The target is an EF-hand domain-containing protein from the fungus Trametes.

Target sequence: MSFYLKHRNFKVMASIFKISTGDRHSIRWEDFVHTMSALGFRYSTNKGSQRTFKPRRSELKPNFRCHEERQLDAYRQDVIAPKLTAHFGWTASSFKLKQ

Starting nanobody, numbered sequentially along the chain: QVQLQESGGGLVQAGGSLRLSCAGSGRTSSIYLVAWFRQAPGKEREFVSSIHLESGYRVYRDSVKGRFTIARDNAANAVYLQMNSLKPEDTAVYYCAALSETSPPIYWGQGTQVTVSS

Here is the predicted structure of the unmutated complex.
């Protein structure tokens, strides 16, 4: 299954999953949240820095939780990418730029 | 902390079946998701399947849907991957991975070789 994303959101996922050739960039938390919303998740705050992304359309799909960071640097993206893959099966091929 | 051990790999002809098992030991109570990844020589490690332990929600790579089944073995504190209708392109080292609620790193097993001959 493929998601077709507007440029703003595509850049976020392209950085996390290294879709763009050779260019990984730091991601603002707000941009990550905006992208997850476009992918069909509801965002909520939890205790401390923990944040929850809840799928809007399926009660059976599990929530995704992670800690808020002002910036997601390359290290944090390398941690989060395989977790997103393990939760949802997402890979670099899952995301396409919406024309 | 958490140790994972894969088993069940081997050599099988195309069309055959294998069952892989991932057994956990150590502080496994915080593990909430178990996944299988595989890596063929010269290629990047790729996702195969996962199971969310509490809900039973399962995810499969598209190329294995209908052929592979992931399930929990309650008695053995383990997860298995039933692989049917195996193809030569399924040849890889298969790794078990576990995600913990209380620890940031993904725990990885040592891997088990699966070889599918044509």
């Amino acid at each position: 299954m493929s998601f077709y994303l507007k440029h703003r959101n595509f850049k976020v996922m392209a950085s996390i999953f290294k879709i763009s050739t050779g260019d990984r960039h730091s991601i603002r938390w707000e941009d990550f949240v905006h992208t997850m919303s476009a992918l069909g998740f509801r965002y909520s705050t939890n205790k401390g820095s923990q944040r929850t992304f809840k799928p809007r359309r399926s009660e059976l799909k599990p929530n995704f939780r992670c800690h808020e960071e002002r910036q997601l640097d390359a290290y944090r993206q390398d941690v989060i990418a395989p977790k997103l893959t393990a939760h949802f099966g997402w890979t670099a091929s899952s995301f396409k730029l919406k024309q | 902390q958490v140790q994972l051990q894969e088993s069940g790999g081997g050599l099988v002809q195309a069309g055959g079946s294998l069952r892989l098992s991932c057994a956990g030991s150590g502080r496994t109570s915080s593990i909430y998701l178990v996944a299988w990844f595989r890596q063929a020589p010269g290629k990047e490690r790729e996702f195969v399947s996962s199971i969310h332990l509490e809900s039973g929600y399962r995810v499969y790579r598209d190329s294995v849907k209908g052929r592979f089944t992931i399930a929990r073995d309650n008695a053995a504190n383990a997860v298995y991957l039933q692989m049917n209708s195996l193809k030569p392109e399924d040849t890889a080292v298969y790794y078990c991975a576990a995600l913990s609620e209380t620890s940031p790193p993904i725990y990885w097993g040592q891997g088990t070789q699966v070889t599918v001959s044509s």

Every structure and every verdict on binding given here was computed; none was measured in an experiment.

### Mutant 1: positions 32, 33 and 57

The first mutant carried p.Tyr32Arg/p.Leu33Tyr/p.Tyr57Leu. In the first CDR loop of the starting design, Tyr32 lay against target His87, and Leu33 against Ala86 and His87. Tyr57, in the second loop, covered target Leu60, Lys61 and Pro62. The mutant is expected to be neither a stronger nor a weaker binder, so the starting design remained the working design. Arg32 lost its hold on His87, while Tyr33 kept both of its neighbors and added a hydrogen bond to His87. Leu57 gave up Leu60. The binder also shifted on the target, and these gains and losses may roughly have cancelled.

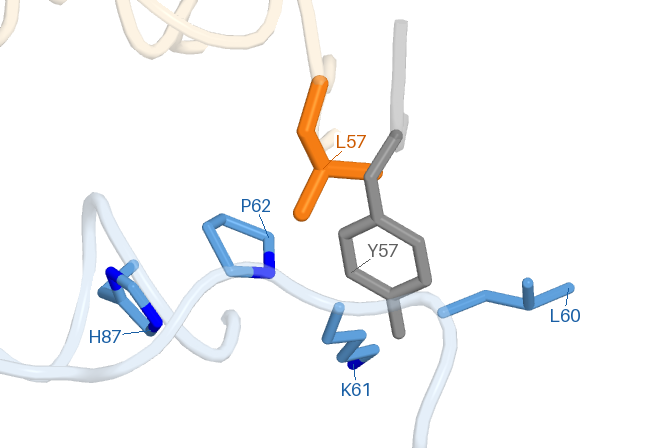
Close-up of p.Tyr57Leu beside target Leu60, Lys61, Pro62 and His87, with the old side chain gray, the new one orange and the target's residues blue. In every panel, a dashed line is a polar contact in that particular model; the discussion ignores those that don't recur across predictions.

### Mutant 2: positions 105 and 106

Two neighbors in the third CDR loop were replaced together, p.Pro105Gly/p.Ile106Leu. Pro105 had no lasting partner on the target, whereas Ile106 sat on Pro82 and Lys83. This mutant is expected to be a stronger binder, and both changes were carried forward. Leu106 still covered Pro82, though no longer Lys83, and Gly105 just reached Val79. Elsewhere, the side chain of His52 now bonded to the backbone of His87 and rested on that residue. The new His52 contacts may account for part of the gain, but the two changes were not separated.

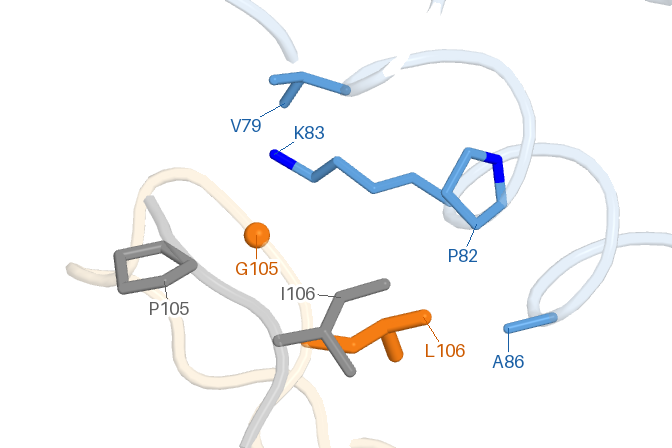
Close-up of p.Ile106Leu and p.Pro105Gly near target Val79, Pro82, Lys83 and Ala86.

### Mutant 3: positions 32 and 59

Next came p.Tyr32Gly/p.Val59Ile. In the working design Tyr32 touched His87 of the target, and Val59, at the end of the second loop, touched Phe88. No real difference emerged: the mutant is expected to be about as strong a binder as its parent, and the working design was kept. Gly32, lacking a side chain, left His87 uncovered. Ile59 held Phe88 and extended to Gly89. A little more apolar contact at 59 could have offset the loss at 32.

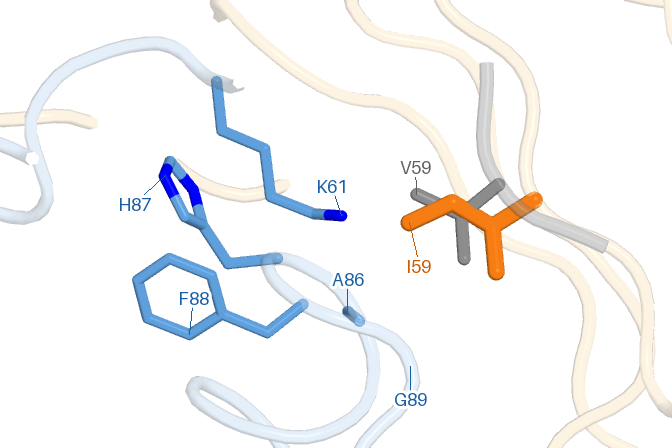
Close-up of p.Val59Ile near target Lys61, Ala86, His87, Phe88 and Gly89.

### Mutant 4: positions 55, 101 and 106

This mutant combined p.Ser55Asp/p.Glu101Asp/p.Leu106Ala. Neither Ser55 in the second loop nor Glu101 in the third had a steady partner, while Leu106 lay on target Pro82. A much weaker binder is expected, and none of the changes was kept. Asp101 did form a salt bridge with Arg65 of the target, and Asp55 grazed Pro62. Ala106, however, touched nothing. Losing that apolar side chain is a plausible cause, since the new salt bridge evidently did not compensate, but the trial did not isolate it.

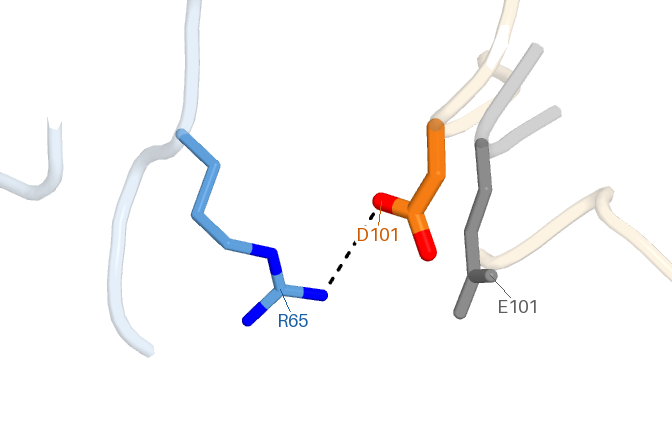
Close-up of p.Glu101Asp facing target Arg65.

### Mutant 5: positions 57 and 106

Position 106 changed again, this time in p.Tyr57Met/p.Leu106Tyr. In the working design Tyr57 covered Lys61 and Pro62, and Leu106 covered Pro82. The result is expected to be a much weaker binder, so the working design stood. Met57 retained only Pro62. Tyr106 appeared well placed, with a side-chain hydrogen bond to the backbone of Pro82 and contact with Pro82 and Lys83, yet His52 lost its bond to the backbone of His87. The contacts do not fully explain so large a fall; the bulk of tyrosine at 106 may have been poorly accommodated.

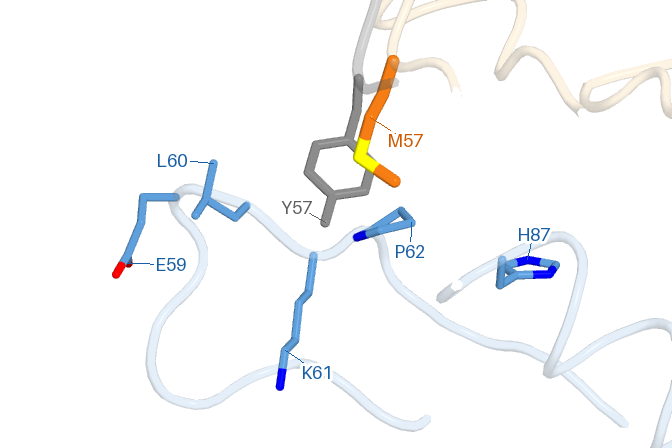
Close-up of p.Tyr57Met near target Glu59, Leu60, Lys61, Pro62 and His87.

### Mutant 6: positions 33 and 57

Here p.Leu33Thr/p.Tyr57Leu altered two loops at once. Leu33 had been resting on Ala86 and His87, and Tyr57 on Lys61 and Pro62. Expected to be a weaker binder, the mutant was set aside. Thr33 kept only a faint touch on its two neighbors, and Leu57 a faint one on Leu60 and Lys61. Ala35 and Phe37 moved onto Ala86, without restoring the balance. Smaller or more polar side chains probably covered this apolar surface less well.

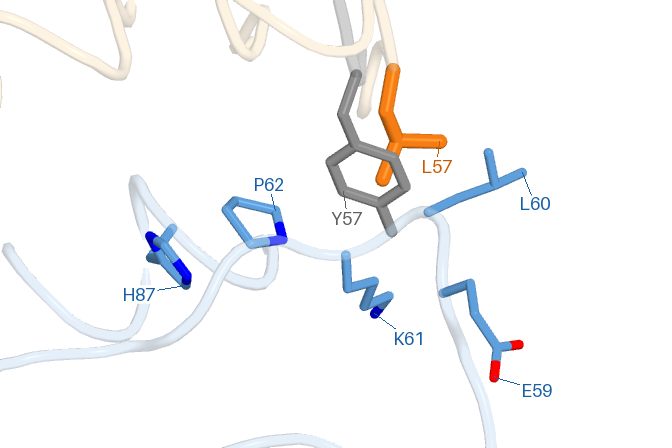
Close-up of p.Tyr57Leu near target Glu59, Leu60, Lys61, Pro62 and His87.

### Mutant 7: positions 32, 103 and 105

The changes were p.Tyr32Asn/p.Ser103Glu/p.Gly105Pro. Tyr32 contacted His87, Ser103 brushed Lys83, and Gly105 brushed Val79. As a binder this mutant is expected to be weaker, and the working design was unchanged. Asn32 and Pro105 had no steady partners. Residue 103 did gain a hydrogen bond to Lys83, but through its backbone, not through glutamate's charged side chain. His52 lost both its bond and its packing at His87, which may have outweighed that gain.

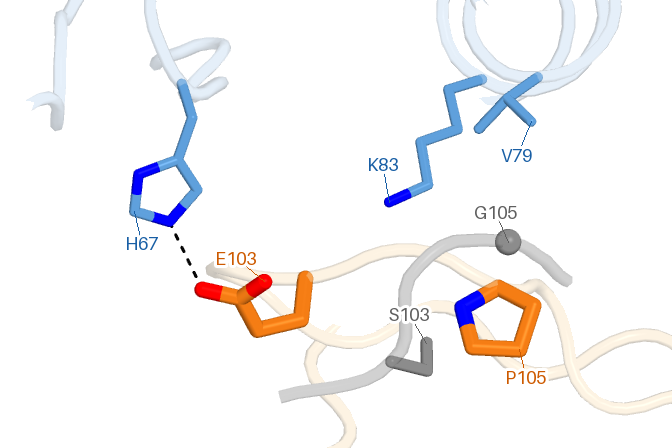
Close-up of p.Ser103Glu and p.Gly105Pro near target His67, Val79 and Lys83.

### Mutant 8: positions 50 and 52

Two polar residues of the second loop became apolar in p.Ser50Val/p.His52Ile. The side chain of Ser50 had bonded to the backbone of Ala86; His52 had bonded to the backbone of His87 and packed against both Pro62 and His87. The prediction is a much weaker binder, and neither change was kept. Val50 still touched Ala86 and Ile52 still touched Pro62, but neither side chain can form a hydrogen bond. The loss of both bonds is the likeliest reason.

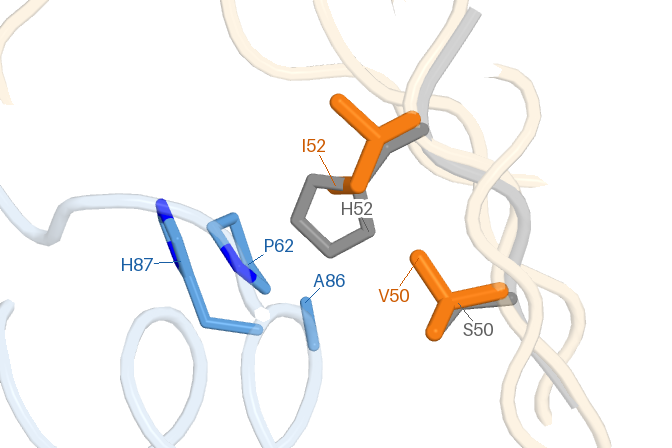
Close-up of p.His52Ile and p.Ser50Val near target Pro62, Ala86 and His87.

### Mutant 9: positions 33 and 105

Positive charge entered twice with p.Leu33Arg/p.Gly105Lys. Leu33 had covered Ala86 and His87, and Gly105 had only grazed Val79. Despite several new contacts, the mutant is expected to be a much weaker binder, and it was not adopted. Arg33 bonded to His87 and to the backbone of Ala86, while still packing against both. Lys105 came near Val79 and Lys83, and His52 again lost His87. Setting one lysine beside another may have been unfavorable, though the contacts leave the size of the drop unexplained.

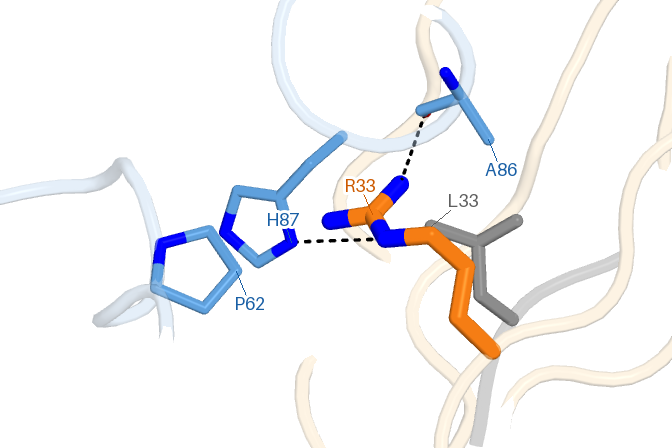
Close-up of p.Leu33Arg near target Pro62, Ala86 and His87.

### Mutant 10: positions 99 and 101

Both changes in p.Leu99Ala/p.Glu101Asp fell in the third loop. Leu99 had packed against Lys83; Glu101 had no steady partner. The mutant is expected to be a stronger binder than its parent, and it became the working design. Ala99 made only slight contact with Lys83 and His87, while Asp101 formed a salt bridge with Arg65. Tyr32 gained a hydrogen bond to His87, and the backbone of Ser103 one to Lys83. Opposite charges meeting at Arg65 may have helped, but the same salt bridge had appeared in Mutant 4, so it cannot be sufficient alone.

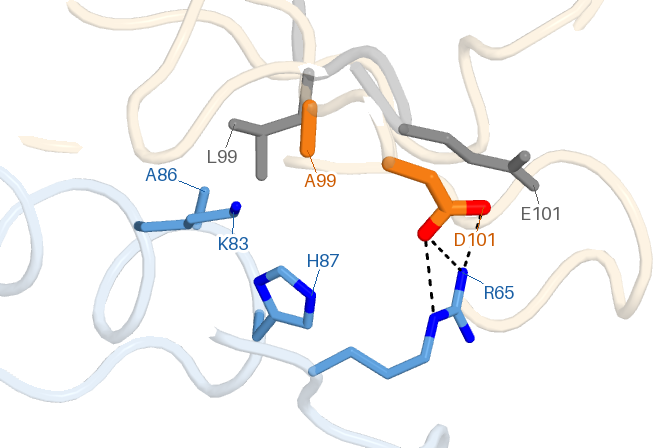
Close-up of p.Leu99Ala and p.Glu101Asp near target Arg65, Lys83, Ala86 and His87.

### Mutant 11: positions 55, 103 and 104

To the new working design were added p.Ser55Asn/p.Ser103Thr/p.Pro104Leu. Ser55 was without a partner, and Ser103 and Pro104 each made a backbone hydrogen bond to Lys83. Again a stronger binder is expected, and all three changes were carried forward. Leu104 now packed against Glu69, Leu72, Arg76, Val79 and Ile80. Thr103 kept its bond to Lys83 and added a backbone-to-backbone bond with His67; Asn55 just touched Glu59. Tyr32 gained Arg65, although His52 lost His87. The broad apolar contact of Leu104 is the most visible gain, but its share was not isolated.

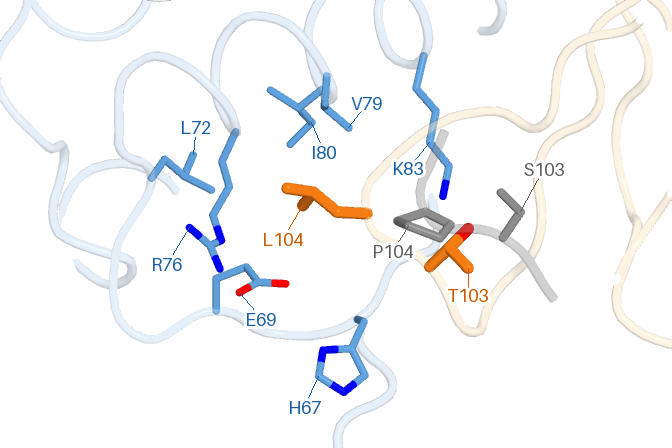
Close-up of p.Pro104Leu and p.Ser103Thr near target His67, Glu69, Leu72, Arg76, Val79, Ile80 and Lys83.

### Mutant 12: positions 52, 99 and 104

Two earlier changes were reversed and a third added in p.His52Phe/p.Ala99Leu/p.Leu104Pro. His52 lay on Pro62, Ala99 lightly touched Lys83 and His87, and Leu104 filled the patch just described. Expected to be a weaker binder, this mutant left the working design as it was. Phe52 reached both Pro62 and His87, and Leu99 packed against Lys83, but Pro104 merely grazed Val79 and Lys83. Tyr32 also let go of Arg65. The lost apolar contact at 104 probably mattered.

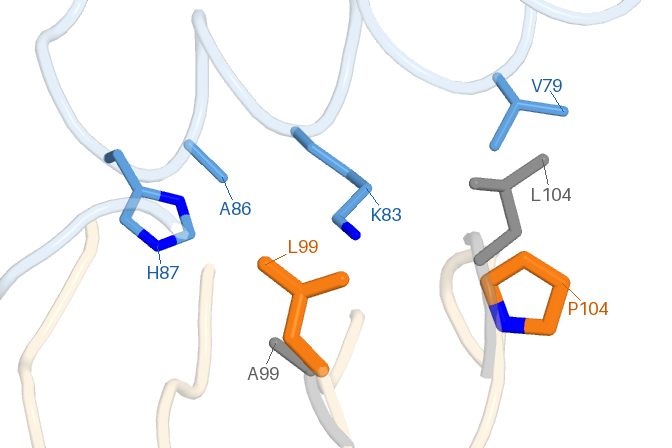
Close-up of p.Leu104Pro and p.Ala99Leu near target Val79, Lys83, Ala86 and His87, with the old binder laid onto the new pose.

### Mutant 13: positions 52 and 57

The second loop was altered by p.His52Tyr/p.Tyr57Met. His52 touched Pro62, and Tyr57 covered Leu60, Lys61 and Pro62. The mutant is expected to be as strong a binder as the working design, no more and no less, and was not carried forward. Tyr52 kept Pro62 and gained a hydrogen bond to Arg65. Met57 held all three of tyrosine's neighbors, so an apolar, flexible side chain seemed able to stand in for the ring here.

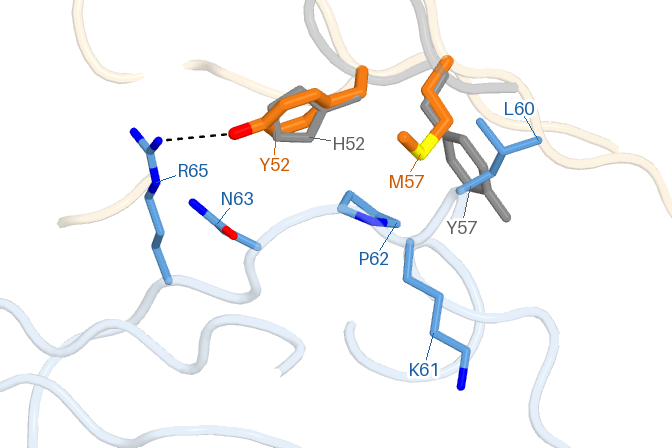
Close-up of p.Tyr57Met and p.His52Tyr near target Leu60, Lys61, Pro62, Asn63 and Arg65.

### Mutant 14: positions 59 and 105

With p.Val59Glu/p.Gly105Asn, two lightly engaged positions were changed. Val59 grazed His87, Phe88 and Gly89; Gly105 grazed Val79 and Lys83. Binding is expected to be neither stronger nor weaker, and the working design stayed. Glu59 kept only a faint touch on Phe88, while Asn105 packed against Val79. Leu104 traded Val79 for Cys66. Since Val59 had contributed little contact, its replacement may have cost little.

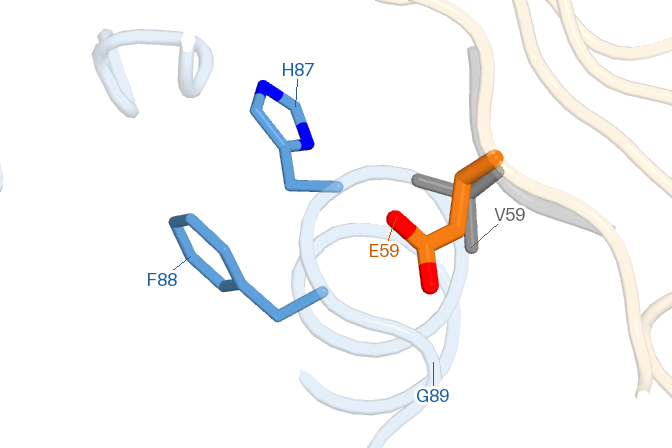
Close-up of p.Val59Glu near target His87, Phe88 and Gly89.

### Mutant 15: positions 33, 57 and 103

This mutant joined p.Leu33Gln/p.Tyr57Trp/p.Thr103Arg. Leu33 packed against Ala86 and His87, Tyr57 against Leu60, Lys61 and Pro62, and Thr103 made its backbone bonds to His67 and Lys83. A weaker binder is expected, and nothing was kept. Trp57 and Arg103 preserved the contacts of the residues they replaced. Gln33 bonded to the backbone of Ala86 but left His87, and Tyr32 lost His87 as well. Polar glutamine may suit this apolar spot less well than leucine.

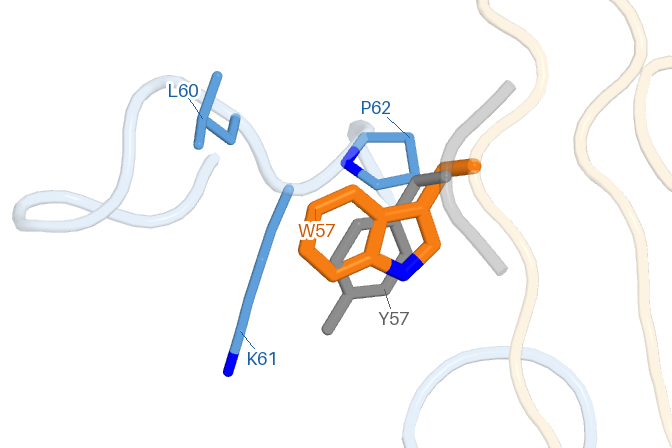
Close-up of p.Tyr57Trp near target Leu60, Lys61 and Pro62.

### Mutant 16: positions 33, 35 and 100

Glutamine returned in p.Leu33Gln/p.Ala35Thr/p.Ser100Val. Leu33 covered Ala86 and His87, Ala35 brushed Ala86, and Ser100 made a backbone hydrogen bond to Lys83. The mutant is expected to be a much weaker binder, and the working design stood. Gln33 again bonded to the backbone of Ala86, Thr35 packed against Ala86, and Val100 kept its backbone bond. As in Mutant 15, Tyr32 lost His87. Poorer apolar contact at 33 may have contributed, but does not explain the full drop.

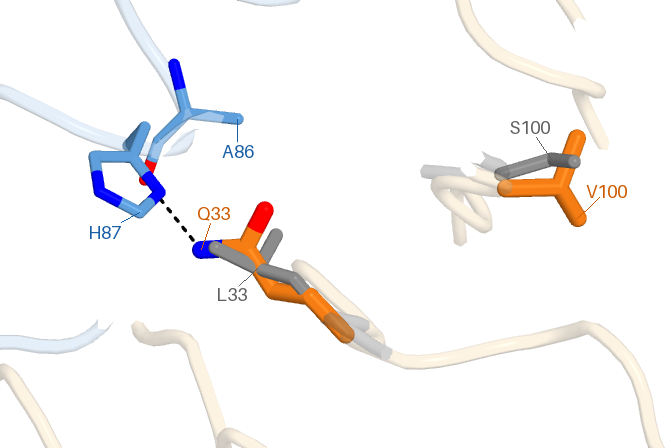
Close-up of p.Leu33Gln and p.Ser100Val near target Ala86 and His87.

### The final design

Mutant 11 remained the best design. It differs from the start by p.Ser55Asn/p.Leu99Ala/p.Glu101Asp/p.Ser103Thr/p.Pro104Leu/p.Pro105Gly/p.Ile106Leu, and is expected to be a much stronger binder than the starting nanobody.

Final design: QVQLQESGGGLVQAGGSLRLSCAGSGRTSSIYLVAWFRQAPGKEREFVSSIHLENGYRVYRDSVKGRFTIARDNAANAVYLQMNSLKPEDTAVYYCAAASDTTLGLYWGQGTQVTVSS

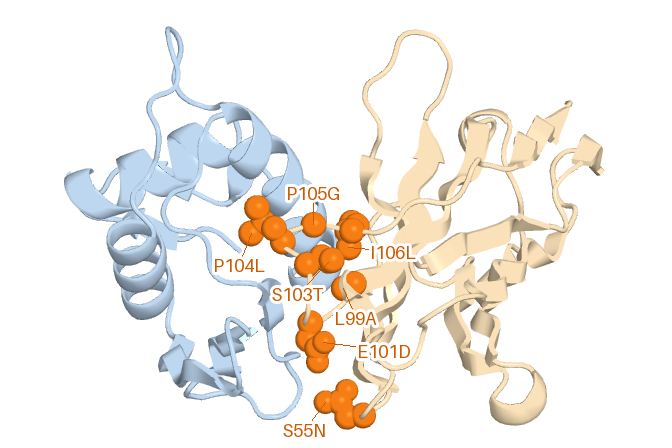
The whole final complex, with the target pale blue, the binder pale orange and the side chains that differ from the start shown as orange spheres.

### What this target wants from a binder

The predictions favor an apolar third loop. Leucine at 104 suits the patch formed by target Leu72, Val79 and Ile80, and leucine at 106 suits Pro82; alanine and tyrosine at 106 both came with much weaker predicted binding. Small residues at 105 look safest, as proline and lysine appeared only in weaker mutants or the start. Residue 103 works through its backbone, so a charged side chain there offers no evident benefit.

At 33, leucine against Ala86 and His87 is the best-supported choice. Tyrosine was tolerated once, while threonine, arginine and glutamine all accompanied losses. Ser50 is worth keeping for its bond to the backbone of Ala86. An acidic residue at 101 can meet Arg65, but helps only when the apolar contacts are intact. Tyr32 engages Arg65 and His87 in the final design, although its replacement was tolerated earlier.

Positions 57 and 59 are more forgiving: 57 needs mainly to cover Leu60, Lys61 and Pro62, and 59 accepted both isoleucine and glutamate. What to avoid is trading apolar cover for polar or charged groups, or adding positive charge near Lys83. Most changes were tested together, so these preferences are leads rather than settled rules.